Designing a minibinder against a carboxypeptidase regulatory-like domain

The target is a carboxypeptidase regulatory-like domain-containing protein from Planctomycetes bacterium Pan216.

Target sequence: MKGLARRRVVGLLLLGLALPACGELMQPSTYPVSGTVTYNGDPLREGVITFHPDNGRAAYGRIKNGHIVDVTTFREGDGALPGHHRVVIEASTEDPNDPFNSFSMLPIEYASPGTSGLEAELTSARGNTLSFELTDREQ

Starting minibinder: QMYNIGILDFKDKNGYPMRASFARREDGSEVIYLSGSPPDPEELSPNDPRFQKLVEAYKKKVKEKQ

Predicted complex (target, then binder):
């Protein structure tokens, strides 16, 4: 049953979600990202990965059995913005009593875009299949 | 220099993914890097009212998922 309040709310929501933020109205296209991650030659069993573009919203993915999955920028599985990205990979323990008492299972340098040394050039023209081979790094 | 120690993934009110990275610097200070919307990451010090809320959200989420 259509009510005036429901129709007005739906119309406003569509305008509000699609129109009021011009950059958000013209949400940039994203493209699928997949790939593999190894640590000292072995598939990284579990972790998370972040793609930090030069401009725009970062993309977040998961690593499962050495595979990059579920890379998301705006809506689940939509991939990442095209262009150059600095990449961060993290695999940390969890401490339910203190997030600052967790430990990285990887060299901590991989956890910052400024120190990871990991990059990706993502494109709109082809599938983005990446390979990251992580190693122990001493400071 | 920065060490990411803990991670909380969550969604904002619009359903967009957000990540809080809980890090300890070499001097022992604690910081949260909040990522999700440009400009990111946003650095939160212990004085930010969101800092303790995110710490508690991490604890709750980790306990509930285990």
């Amino acid at each position: 049953m259509k009510g005036l309040a429901r129709r007005r709310v739906v119309g406003l929501l569509l305008l509000g979600l699609a129109l009021p933020a011009c950059g958000e109205l013209m949400q940039p296209s994203t493209y699928p990202v997949s790939g593999t991650v190894t640590y000292n030659g072995d598939p990284l069993r579990e972790g998370v990965i972040t793609f930090h573009p030069d401009n725009g919203r970062a993309a977040y993915g998961r690593i499962k059995n050495g595979h990059i999955v579920d890379v998301t920028t705006f809506r689940e599985g939509d991939g990442a913005l095209p262009g150059h990205h600095r990449v961060v990979i993290e695999a940390s323990t969890e401490d339910p009593n203190d997030p600052f008492n967790s430990f990285s299972m990887l060299p901590i340098e991989y956890a910052s875009p400024g120190t990871s040394g990991l990059e990706a050039e993502l494109t709109s023209a082809r599938g983005n299949t990446l390979s990251f081979e992580l190693t122990d790094r001493e400071q | 220099q920065m060490y990411n120690i803990g991670i909380l993934d969550f969604k904002d009110k619009n359903g967009y993914p957000m990540r809080a990275s809980f890090a300890r610097r070499e001097d022992g200070s604690e910081v949260i890097y909040l990522s999700g919307s440009p400009p990111d990451p946003e650095e939160l010090s212990p004085n930010d009212p969101r800092f303790q809320k995110l710490v508690e959200a991490y604890k709750k989420k980790v306990k509930e998922k285990q």

Every structure and binding outcome here is a prediction, with no measured affinity behind it.

1. Q: What do the binder mutations Tyr3Ser, Glu30Lys, Ile32Gln and Tyr58Leu do to the starting template? A: Predicted affinity falls sharply, and no reliable complex emerges. In the template, strand residue Tyr3 rests on target Ile108, while Glu30 and, faintly, Ile32 touch target Phe100. Helix residue Tyr58 lies against target Pro99 and hydrogen-bonds to Asp95 and Ser102, which leucine's side chain cannot do. Losing the tyrosines may matter, but no mutation is isolated.

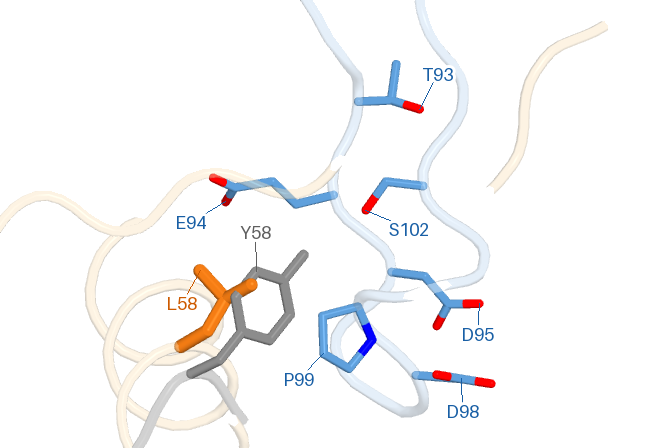
Tyr58Leu near target Asp95, Pro99 and Ser102, with the old side chain gray, the new one orange and target residues blue. In every panel, a dashed line is a polar contact in that particular model; only those that persist from model to model count as bonds in the text.

2. Q: What about Ile5Val in the first strand and Pro38Trp in a loop? A: The design ranks far better and becomes the template. Ile5 merely leaned on target Ser102, whereas Val5 makes backbone hydrogen bonds with Ser92 and Ser102 and touches Ser104. Trp38 only grazes target Arg57, where proline nestled, and binder Asp9 gains a salt bridge to target Arg62. A better-seated first strand is a plausible cause.

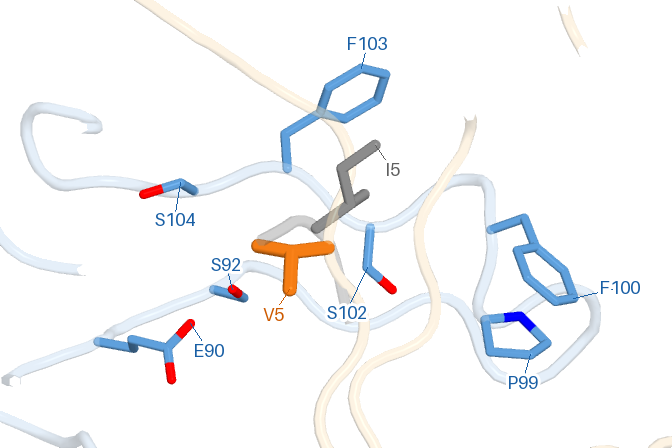
Ile5Val beside target Ser92, Ser102 and Ser104.

3. Q: How do Tyr16Leu, Glu30Val and Lys65Arg fare? A: This variant is predicted to bind far worse, so the template stays. On the second strand, Leu16 keeps target Arg57 but lacks tyrosine's contact with Phe74. Val30 still meets target Phe100, and helix residue Arg65 retains the salt bridges to target Glu46 and Glu94. These modest differences explain little, but the pose shifts and binder Tyr3 loses its hydrogen bonds to target Ser104.

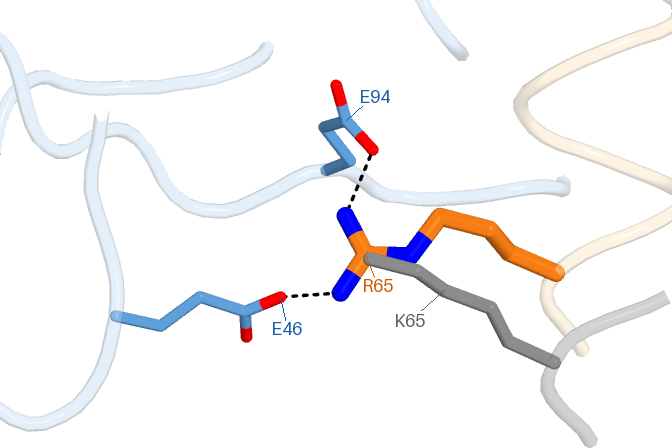
Lys65Arg with target Glu46 and Glu94.

4. Q: What follows from the strand mutations Asn4Phe, Tyr16Leu, Ala23Lys and Ser35Ile? A: Predicted affinity rises, and all four carry forward. In a shifted pose, Phe4 trades asparagine's contacts with target Phe100 and Phe103 for a berth against Val48, Glu90, Ala91 and Ser92. Lys23 forms a salt bridge with target Glu90, where alanine only brushed Phe100. Ile35 settles on target Thr50, whereas serine skimmed Tyr60. Added nonpolar contact and charge pairing probably help. Leu16 again gives up target Phe74, so it is evidently tolerable in this company.

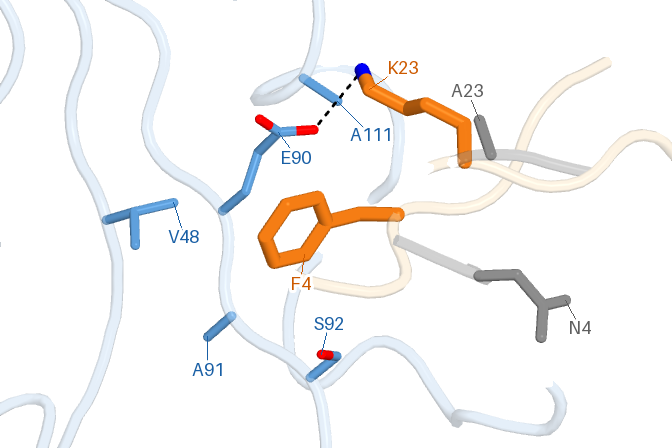
Asn4Phe and Ala23Lys near target Val48, Glu90 and Ala111, with the old binder laid onto the new pose.

5. Q: What happens with Met2Glu, Glu30Val and Trp38Ser? A: The result ranks better and is the new template. Trp38 had no lasting partner, but Ser38 pairs its backbone with target Ala58, as binder Gly36 now does too. A small residue may let this loop lie closer. Val30 offers target Phe100 a nonpolar neighbor in place of an acid, while position 2 still only grazes target Ile108. The credit cannot be divided.

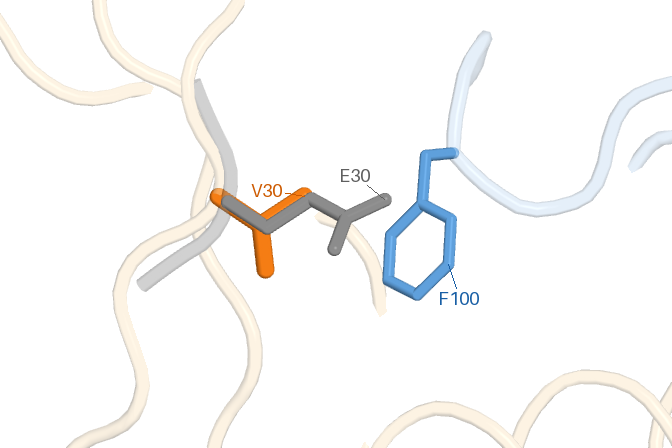
Glu30Val next to target Phe100.

6. Q: Where do Arg24His, Ile35Val and Asp40Gly lead? A: Predicted affinity is lower, and the template is unchanged. Strand residue His24 lacks arginine's hydrogen bond to the backbone of target Phe100, and the shorter Val35 hardly reaches target Thr50. In the loop, Gly40 forfeits the salt bridge to target Arg86. Any of these losses could contribute.

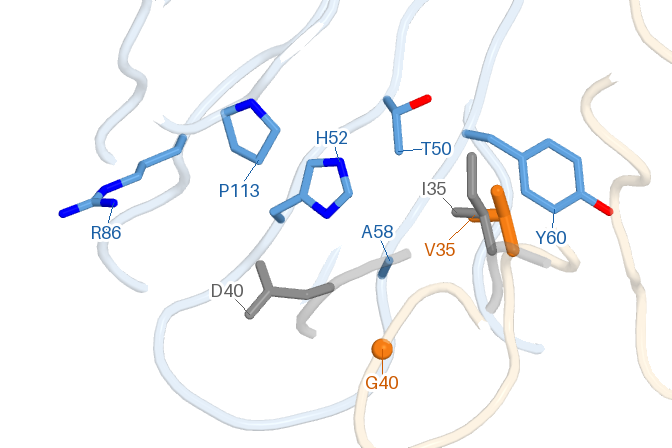
Ile35Val and Asp40Gly near target Thr50, His52 and Arg86.

7. Q: How does the template respond to Arg19Tyr, Ile35Leu and Lys61Glu? A: The variant ranks far worse and is dropped. From the second strand, Arg19 lay against target Val48 and Tyr60 and hydrogen-bonded to the backbones of Ile49 and Gly61; tyrosine keeps only Tyr60. Leu35 loosens the contact with target Thr50. Helix residue Glu61 removes a positive charge near target Arg62 but finds no partner, so any relief seems outweighed.

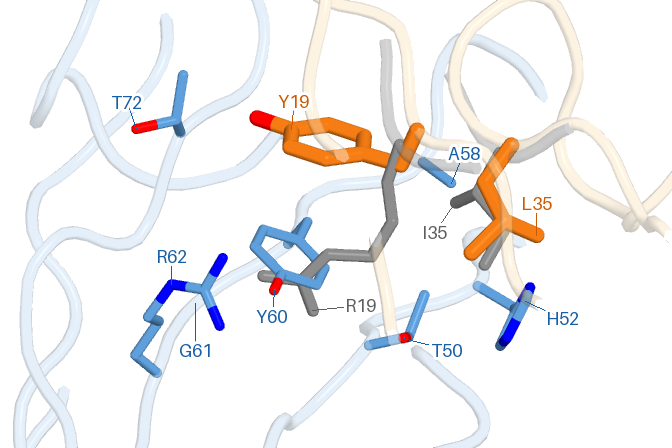
Arg19Tyr and Ile35Leu near target Thr50, Tyr60 and Gly61.

8. Q: And Val5Gln, Ser37Trp, Pro41Tyr and Lys65Asn? A: Predicted affinity falls, so none is kept. Gln5 adds hydrogen bonds to target Asn101 and Ser102, and loop residue Tyr41 extends from target His52 to Ala111 and Pro113. However, Trp37 loses serine's light touch on target Arg57, and Asn65 gives up the salt bridge to target Glu94. Binder Phe4, Met18 and Gly36 also lose backbone hydrogen bonds, which may cancel the gains.

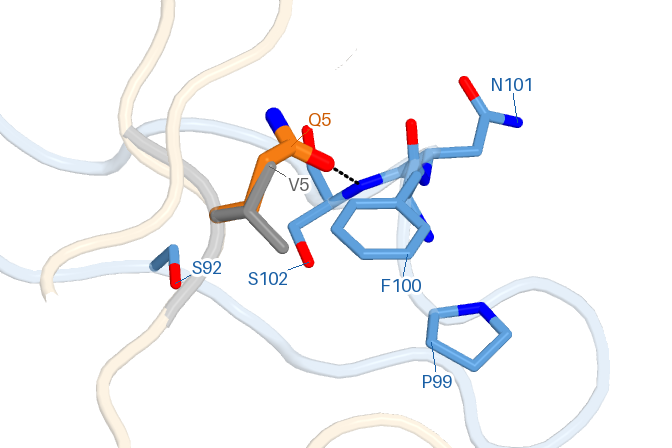
Val5Gln beside target Ser92, Asn101 and Ser102.

9. Q: What comes of Gly6Tyr, Phe22Met, Pro39Tyr and Val62Asn? A: The design is predicted to bind far worse and is set aside. Loop residue Pro39 fitted against target Pro53 through Gly56, its backbone bonded to His52; tyrosine holds none of this. On the strands, Met22 loses target Phe100, and Tyr6 loses glycine's faint contacts. Helix residue Asn62 keeps target Pro99 but not Glu94 or Pro96. Poorer fit at several sites is the likely cost.

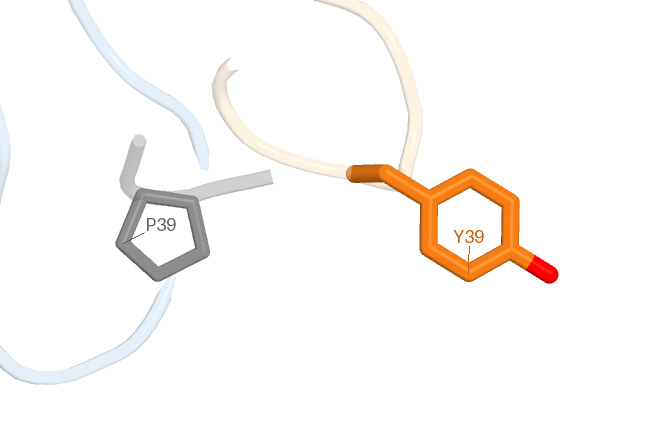
Pro39Tyr, with the old binder laid onto the new pose and no target residue near enough to draw.

10. Q: What is the effect of Arg19Phe, Arg24Thr, Ser37Trp and Asp40Glu? A: The ranking is far worse, with no dependable pose, and the template stands. Both arginines donated hydrogen bonds to the target's backbone, which phenylalanine's ring cannot do and threonine is probably too short to do. Trp37 adds bulk near target Arg57, and Glu40 lengthens the acid that paired with target Arg86. Which matters most is unresolved.

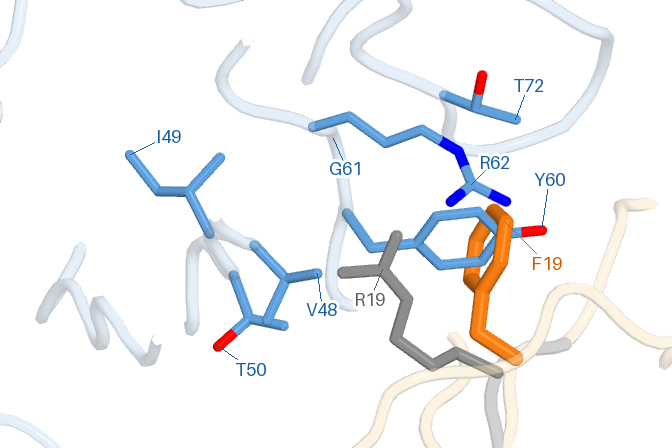
Arg19Phe near target Val48, Ile49, Tyr60 and Gly61, with the variant laid onto the template's pose.

11. Q: How about Asp9Gln, Pro41Thr and Tyr58Ser? A: Predicted affinity is much lower, and the mutations are discarded. Strand residue Gln9 reduces the salt bridge with target Arg62 to a hydrogen bond, and Thr41 retains little of proline's contact with target His52. Tyr58 covered target Pro99 and Phe100 and hydrogen-bonded to Glu94, while serine just brushes Phe100. Both charge pairing and aromatic bulk may be missed.

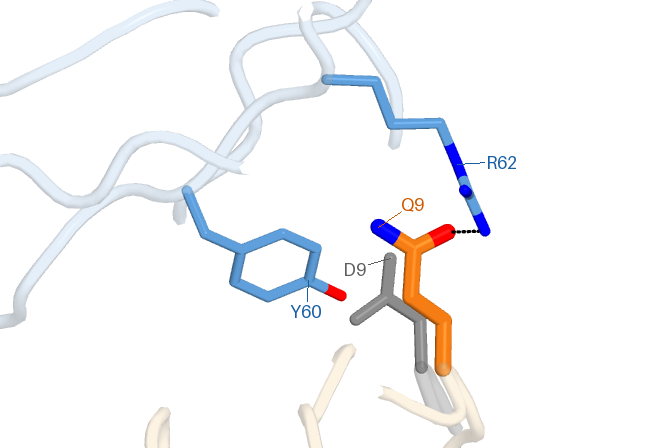
Asp9Gln with target Tyr60 and Arg62.

12. Q: What do Glu2Gln and Phe22Tyr change? A: The ranking is about level, and the template is retained. Position 2 remains at the fringe of target Ile108, and Tyr22 meets target Phe100 as phenylalanine did. Either aromatic ring appears to serve.

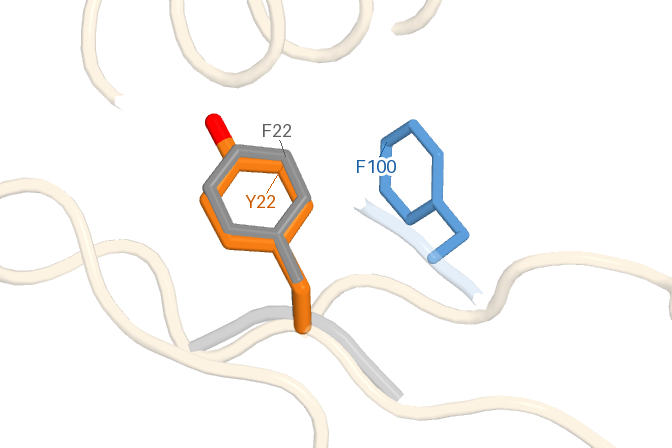
Phe22Tyr against target Phe100.

13. Q: What results from Gly6Lys, Pro17Val, Arg19Tyr and Gly36Trp? A: Predicted affinity falls steeply, leaving the template in place. The pose shifts, and Lys6 reaches target Thr93 and Glu94. Strand residue Val17 gains a backbone bond to target Phe74 but loses proline's contacts with Tyr60 and Thr73. Tyr19 bonds to target Thr72 instead of Ile49 and Gly61, and Trp36 lacks glycine's pairing with target Ala58. The new contacts apparently fail to replace the old.

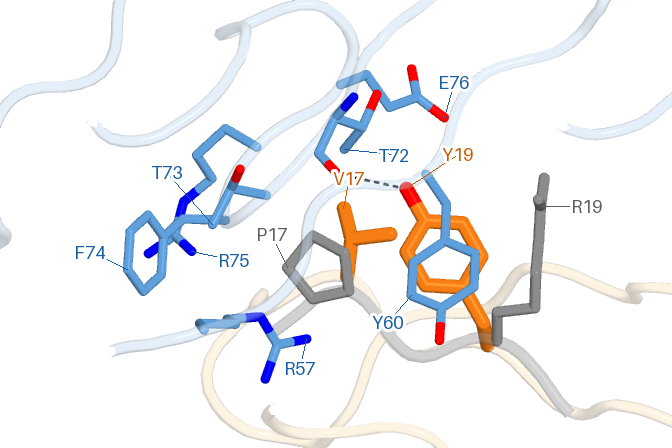
Pro17Val and Arg19Tyr near target Arg57, Tyr60, Thr72 and Phe74.

14. Q: How do Leu16Trp, Arg19Tyr and Lys59Val turn out? A: The variant ranks far worse and is not adopted. Trp16 touches target Arg57 as leucine did, but in a shifted pose Tyr19 has no stable partner. Helix residue Val59 loses the contacts that lysine's long chain made with target Pro99 and Phe100. Every aromatic replacement of Arg19 accompanies a large predicted loss, which implicates that position, though it never changes alone.

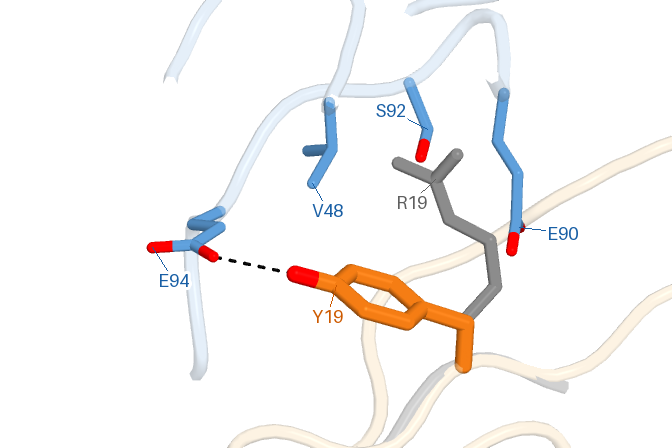
Arg19Tyr near target Val48, Glu90, Ser92 and Glu94, with the old binder laid onto the new pose.

15. Q: What do Asp9Glu and Asp40Asn bring? A: Predicted affinity is lower, so both aspartates stay. Glu9 preserves the contact with target Tyr60 and the salt bridge to Arg62. Neutral Asn40 loses the bridge to target Arg86 and only skims His52, making it the likelier cause.

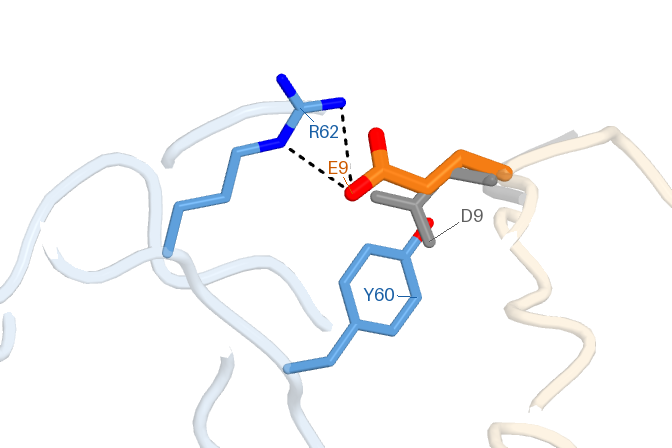
Asp9Glu with target Tyr60 and Arg62.

16. Q: What about Met18Val, Pro39Thr and Asp40Ser? A: This design is predicted to bind worse and is passed over. Strand residue Val18 keeps the backbone bond to target Tyr60. Thr39 sits only loosely by the target loop that proline fitted, and Ser40 no longer pairs with target Arg86. The binder's loop again seems sensitive to both shape and charge.

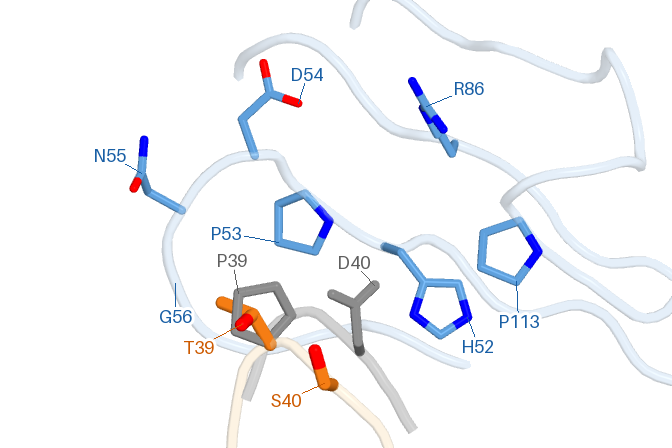
Pro39Thr and Asp40Ser near target His52 through Gly56 and Arg86.

17. Q: What happens with Ile7Glu, Val55Gln and Lys65Tyr? A: Predicted affinity is essentially unchanged, and the template stays. Strand residue Glu7 still touches target Val48 and adds a salt bridge to Arg62, but lies near the like-charged Glu94. On the helix, Gln55 keeps target Phe100, while Tyr65 loses the bridge to target Glu94. Gains and losses may balance.

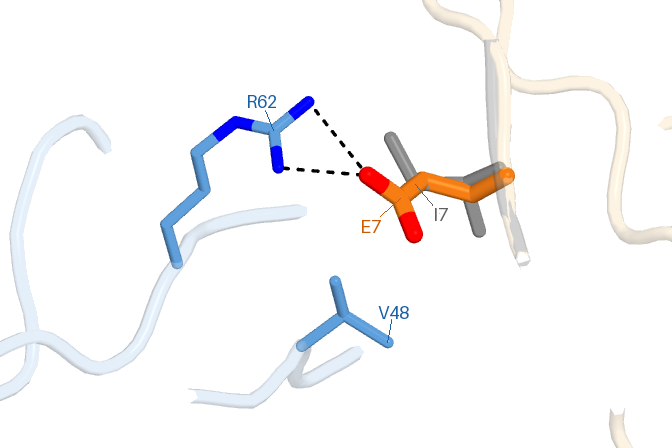
Ile7Glu beside target Val48 and Arg62.

The best design is the template from step 5, which ranks far better than the start and has a confidently predicted interface. It carries Met2Glu, Asn4Phe, Ile5Val, Tyr16Leu, Ala23Lys, Glu30Val, Ser35Ile and Pro38Ser.

Final sequence: QEYFVGILDFKDKNGLPMRASFKRREDGSVVIYLIGSSPDPEELSPNDPRFQKLVEAYKKKVKEKQ

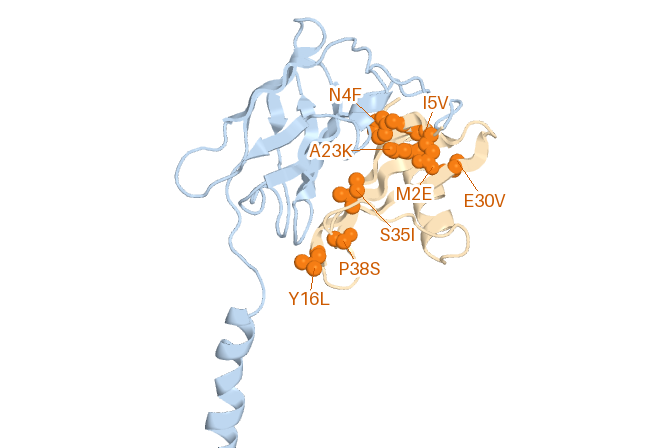
The whole final complex, with the target pale blue, the binder pale orange and side chains that differ from the start as orange spheres.

What does this target want from a binder? With the caution that mutations always come in groups, the predictions favor nonpolar cover at several sites: binder Phe4 by target Val48 and Ala91, Ile35 on target Thr50, and Val5, Val30, Tyr58 and an aromatic residue at 22 around target Phe100. They favor arginines at binder positions 19 and 24 to reach the target's backbone, Lys23 opposite target Glu90, and acids at 9 and 40 opposite target Arg62 and Arg86. Along target His52 through Ala58, they favor a compact binder loop with Gly36, Ser38 and Pro39.

Binder positions 2, 7, 55 and 65 look more forgiving. The predictions disfavor designs with an aromatic residue at 19, a neutral residue at 40, a smaller side chain at 58, or bulky rings at 36, 37 or 39.